Side-chain edits to a nanobody against a Mesorhizobium YbjP/YqhG family protein

The starting design is a 126-residue nanobody that meets its target, a YbjP/YqhG family protein from Mesorhizobium, mainly through CDR3. All structures and binding outcomes here are computed, and none is measured.

Target sequence: MKTLSGPLLALAALLSQPAWAGPAADAVGYFYAEGIGMEADESSRDRFTGPARAYLDASDRAFDEREEICLDFGLAVDGQDFDPTEIASTLELDEAANDGAAIVVARFTNFGQPREIEWTLVEENGAWKVADIANEAAGWRVSQFVCE

Starting design: QVQLQESGGGLVQAGGSLRLSCAASGGSIKTMPMAWFRQAPGKAREFAAGINWDGDYTDYEDSVKGRFTISRDNAKNTMYLQMNSLKPEDTAVYYCAAERRMFGWRNFAEKYFHYWGKGTQVTVSS

Co-folded model of the target and the binder:
Amino acid sequence: MKTLSGPLLALAALLSQPAWAGPAADAVGYFYAEGIGMEADESSRDRFTGPARAYLDASDRAFDEREEICLDFGLAVDGQDFDPTEIASTLELDEAANDGAAIVVARFTNFGQPREIEWTLVEENGAWKVADIANEAAGWRVSQFVCE
Amino acid sequence: QVQLQESGGGLVQAGGSLRLSCAASGGSIKTMPMAWFRQAPGKAREFAAGINWDGDYTDYEDSVKGRFTISRDNAKNTMYLQMNSLKPEDTAVYYCAAERRMFGWRNFAEKYFHYWGKGTQVTVSS
Repeated sequence: MKTLSGPLLALAALLSQPAWAGPAADAVGYFYAEGIGMEADESSRDRFTGPARAYLDASDRAFDEREEICLDFGLAVDGQDFDPTEIASTLELDEAANDGAAIVVARFTNFGQPREIEWTLVEENGAWKVADIANEAAGWRVSQFVCE
Repeated sequence: QVQLQESGGGLVQAGGSLRLSCAASGGSIKTMPMAWFRQAPGKAREFAAGINWDGDYTDYEDSVKGRFTISRDNAKNTMYLQMNSLKPEDTAVYYCAAERRMFGWRNFAEKYFHYWGKGTQVTVSS
């Protein structure tokens, strides 16, 4: 029995997946499936790094300390409501990864409206983490948000 | 931070009514979607009724539609559940819950709720 190698071998098996879907795309796909609506939840915080994590941490402090709302919409869906069945059936993830950094573009419809969300990820300690999120058509990017 | 306290539970005859209250302290609920969940003996906790932060959207589990009415009074920092035409099947511990985000989610899944009360027992006798 090789208890110390089992979890690491499971991680290595994930690395053998086709580059088409990619591990960065898998990290983004979470927020359109099991993790839908959970970007700001504390259980998801370890999935974020850099400016996205800094903003989410600041948003928590603003609410906890001052009752101020910084983030008032869902980042993954660019909205305050969503149809998870429609999103799951229309989702396309397009990954471009190089040297521990990745851009993933999520395309889907929500209530019949097309959406395109750009996710920026970096690999840290064997895990892909979200560093930034943007909807260029709507004119926003999390790394440019201010929450004090 | 926000603490939630339920009240208004108790024993009632089938066909009767109860009004549950969920009073909040330590912070305002005016920006929070809120919900009532219930847990019958030996069963998983399940959604009963939900309400958006300003009251413009409500949703109900099918078994309580037309009998239960969720409401809120943000000036009193309180949410309510009016329960009419009670049945023995409504016997459960009722929990109030609040979400810390100001989202208009039509999805009142348990995983979105950050703050929880300790629950109040409702017992409906036949």

Numbering is sequential along each chain, with no antibody scheme applied. In CDR3, binder R100 forms salt bridges with target D60 and D64 and rests against F63, all in a helix. Binder F103 through N107 lie along the target's loop residues D72 to G74 and Q80 to F82, while binder R101, K111 and Y112 meet the loop from E34 to A40. In CDR1, binder T31 and M32 touch target I69 and F63, respectively. Each step edits the baseline, meaning the best design so far, and is compared with it.

Changing Y to W at position 112 in CDR3 is expected to lower affinity sharply. The tyrosine hydrogen-bonds to the backbone of target I36 and packs against G37 and M38. With tryptophan, the model finds no reliable placement for the binder, so the new contacts are unknown. The larger ring, which lacks a hydroxyl, may fit this loop poorly.

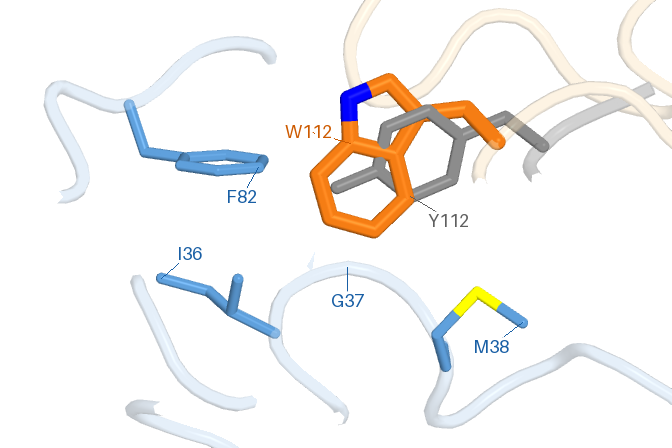
Y to W at position 112 beside target I36, G37, M38 and F82, with the old side chain gray, the new one orange and target residues blue. Only one of the repeated predictions is pictured each time, with dashes for its possible hydrogen bonds; the text follows the consensus of the predictions, so the two can differ.

With R to L introduced at position 106 in CDR3, predicted affinity holds steady. Leucine gives up the salt bridge to target D81 but still lies against that residue, and binder M102 gains contact with target I69. The charge pair appears dispensable, and the baseline keeps arginine.

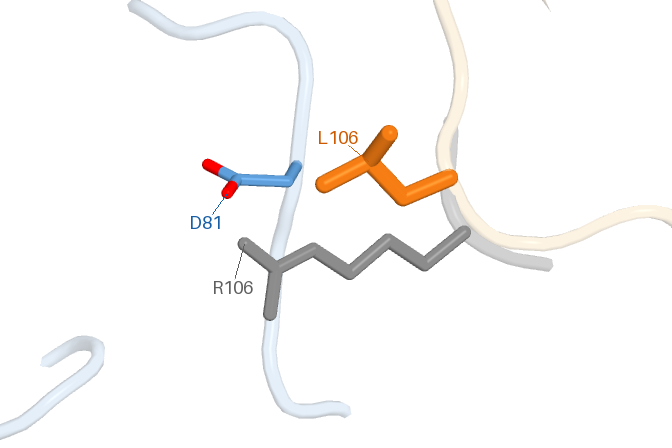
R to L at position 106, with target D81.

With R in place of Y at position 112, the binder is expected to bind far less tightly. Again the complex has no dependable pose. Arginine can donate hydrogen bonds, but its flexible, charged side chain probably cannot replace the ring lying against target G37 and M38.

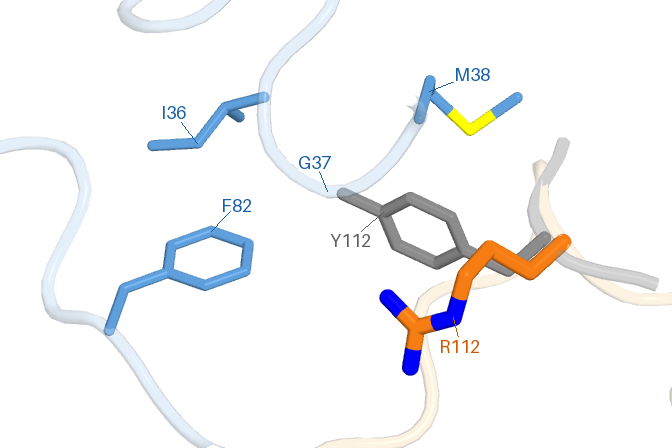
Y to R at position 112, with target I36, G37, M38 and F82.

According to the structural model, T to W at position 31 in CDR1 leaves binding essentially unaffected. Both side chains rest on target I69, and binder R100 adds packing against target D60. The site accepts the extra bulk without evident benefit, so threonine stays.

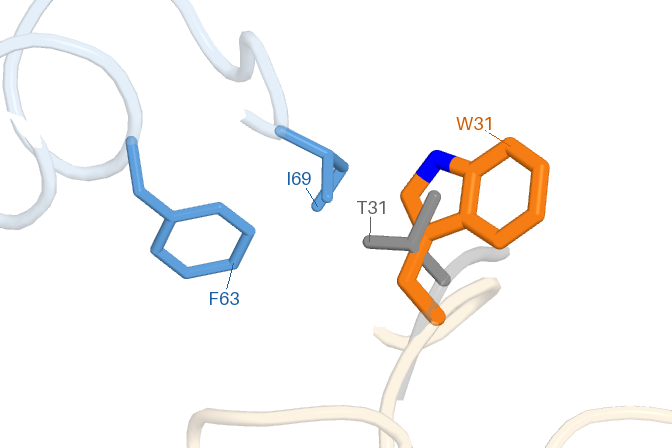
T to W at position 31, with target F63 and I69.

For the binder carrying Y to K at position 112, predicted association is strongly disfavored relative to the baseline. Tyrosine's contacts with target I36 to M38 give way to an uncertain placement of the whole binder. Since a larger aromatic and both cationic side chains fare badly, the site likely needs tyrosine's particular combination of ring shape and hydrogen bonding.

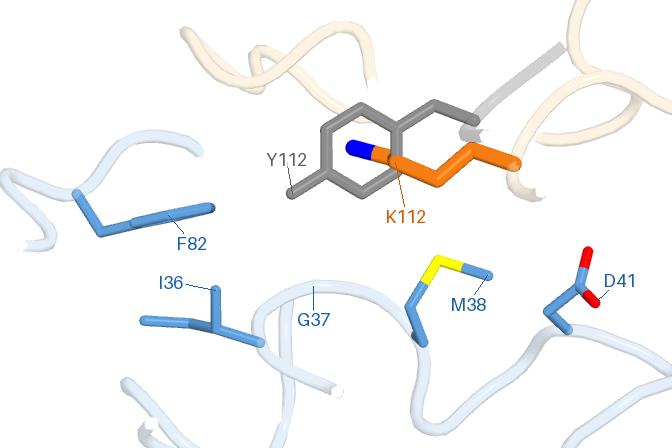
Y to K at position 112, with target I36, G37, M38, D41 and F82.

For the variant with H to S at position 114 in CDR3, we would expect binding on par with the baseline's. Neither residue holds a consistent contact with the target. Binder M102 picks up target I69, but the edit is not kept.

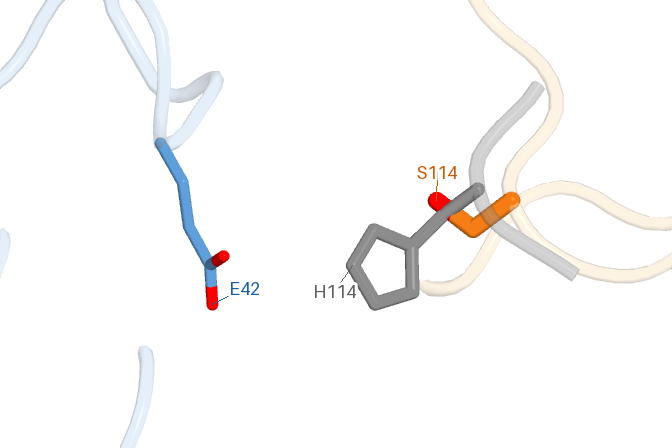
H to S at position 114, with target E42.

Changing G to F at position 27 in CDR1 is expected to leave affinity intact. Glycine only grazes target E67, and the phenyl ring finds no lasting partner. Added contact between binder F103 and target A40 makes no clear difference, and glycine remains.

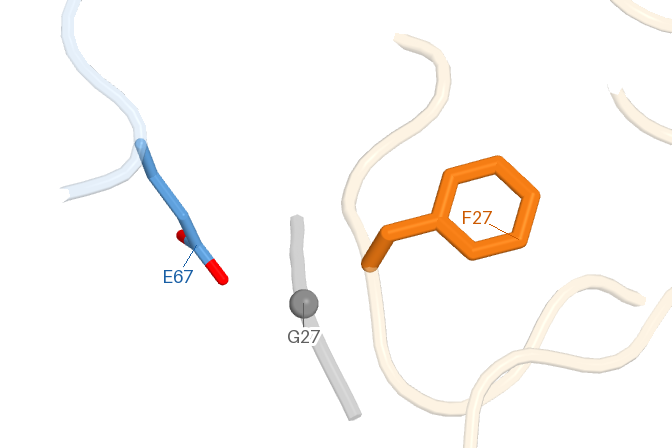
G to F at position 27, with target E67.

With W to Q introduced at position 53 in CDR2, computed affinity is about the same. Neither side chain engages the target consistently, which suggests that this position contributes little to the interface. The starting design is still the baseline.

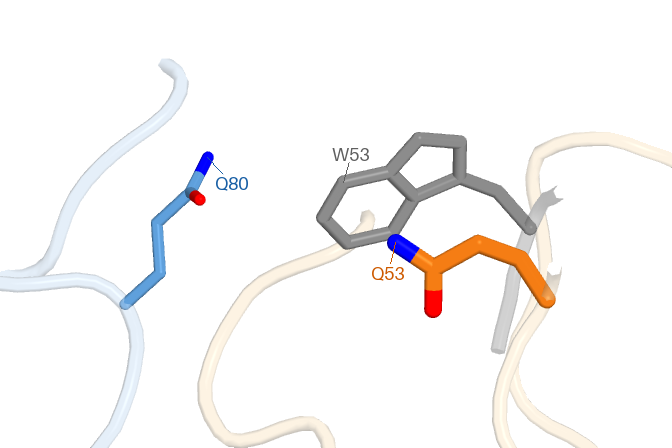
W to Q at position 53, with target Q80.

With N in place of H at position 114, the binder is expected to bind more tightly. Asparagine forms a hydrogen bond to target D41, where histidine has no stable contact. Its amide is a good donor for a carboxylate and plausibly has a reach and geometry that histidine and serine lack here. N114 enters the baseline.

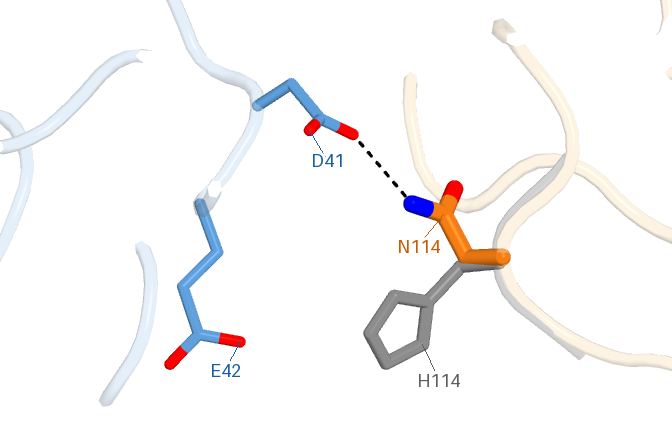
H to N at position 114, with target D41 and E42.

According to the structural model, R to K at position 101 in CDR3 decreases binding. In the current baseline, arginine hydrogen-bonds to the backbone of target G37. Lysine instead forms a salt bridge with target D60. Binder S28 also loses a backbone hydrogen bond to target E67, and binder W105 loses contact with target D81. Positive charge alone does not seem to be enough, and arginine is retained.

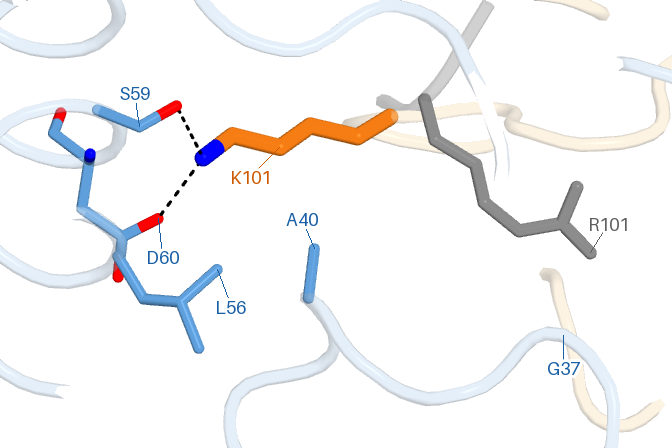
R to K at position 101, with target G37, A40, L56, S59 and D60.

For the binder carrying R to S at position 101, predicted association is disfavored relative to the baseline. Serine loses the bond to target G37 and makes no persistent contact of its own. The bond from binder S28 to target E67 disappears again, as does the packing of binder K111 on target M38. Both substitutions suggest that arginine's long reach and guanidinium group help seat the binder against this loop.

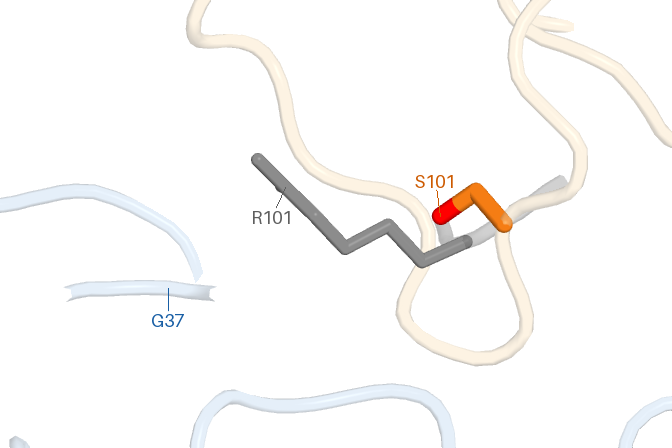
R to S at position 101, with target G37.

For the variant with N to H at position 107 in CDR3, we would expect stronger binding than the baseline's. Histidine preserves asparagine's hydrogen bonds to target D81 and the F82 backbone, along with its packing on F82, and also reaches P84. The imidazole ring probably helps by offering similar polar chemistry on a broader surface. Although binder W105 loses contact with target D81, H107 is carried forward alongside N114.

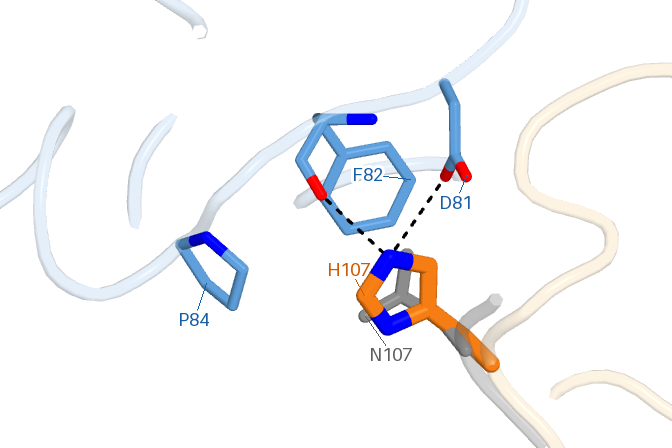
N to H at position 107, with target D81, F82 and P84.

Changing G to Y at position 27 is expected to raise affinity. Where glycine only brushes target E67, tyrosine lies against F63 and E67 and hydrogen-bonds to the F63 backbone. Its hydroxyl may anchor the ring in a way phenylalanine cannot, although the phenylalanine result comes from an earlier baseline. Y27 is kept.

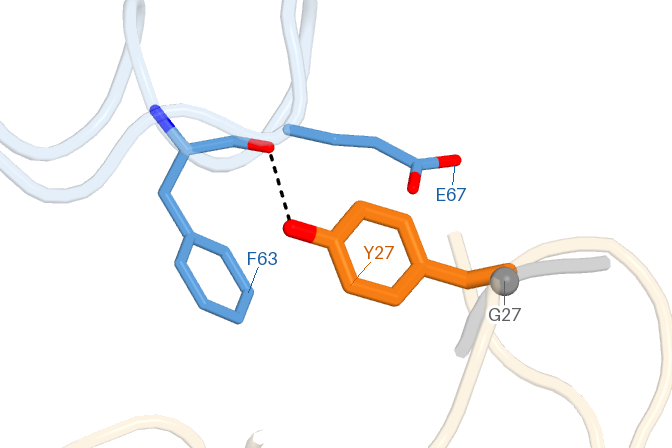
G to Y at position 27, with target F63 and E67.

With T to I introduced at position 31, predicted affinity holds steady. Isoleucine keeps the contact with target I69 and extends to F63 and E67, while binder R101 regains a hydrogen bond to the target G37 backbone. The contacts do not explain why this brings no gain. Threonine stays.

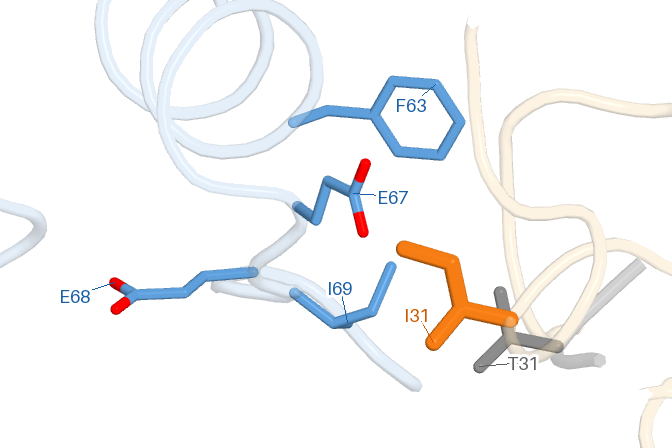
T to I at position 31, with target F63, E67, E68 and I69.

With R in place of S at position 28 in CDR1, the binder is expected to bind less tightly. Both residues make only glancing contact with target E67, so the new charge yields no salt bridge. Neighboring binder Y27 loses its hydrogen bond to the target F63 backbone, which may account for the decline. Serine is retained.

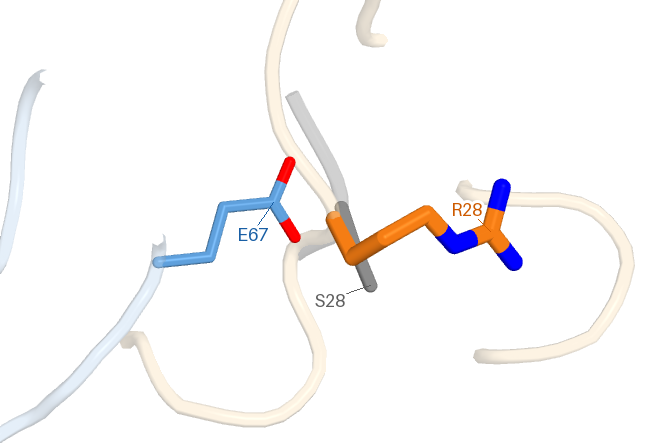
S to R at position 28, with target E67.

The best design overall combines G to Y at position 27, N to H at position 107 and H to N at position 114. It is predicted to bind far better than the starting design, and its interface is modelled with confidence.

Final design: QVQLQESGGGLVQAGGSLRLSCAASGYSIKTMPMAWFRQAPGKAREFAAGINWDGDYTDYEDSVKGRFTISRDNAKNTMYLQMNSLKPEDTAVYYCAAERRMFGWRHFAEKYFNYWGKGTQVTVSS

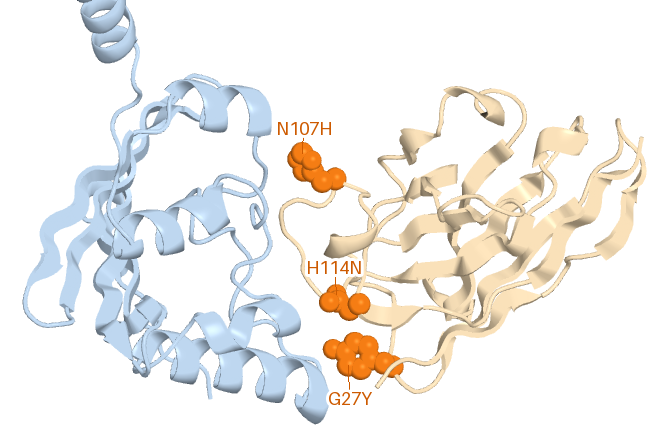
The whole final complex, with the target pale blue, the binder pale orange and the side chains that differ from the start as orange spheres.

Against this target, the predictions favor side chains that combine packing with a hydrogen bond to the target backbone. Binder Y112 does this at target I36 to M38, H107 at F82 and P84, and Y27 at F63 and E67. Arginine is preferred at binder position 101, where it finally bonds to the target A40 backbone despite the like charge of target R45 nearby. Asparagine suits binder position 114, opposite target D41. Binder R100 on target D60 and D64, F103 on D72 to G74, and the bonds from binder G104 to target Q80 and binder K111 to target E34 persist throughout the comparison of start and finish, but their importance is untested.

Binder positions 31, 53 and 106 tolerate the substitutions tried, and added bulk at 31 brings no predicted gain. The predictions argue most strongly against tryptophan, arginine or lysine at position 112, and also against lysine or serine at 101 and arginine at 28. Although the site is rich in acidic residues, they favor well-placed hydrogen bonds and rings over added positive charge.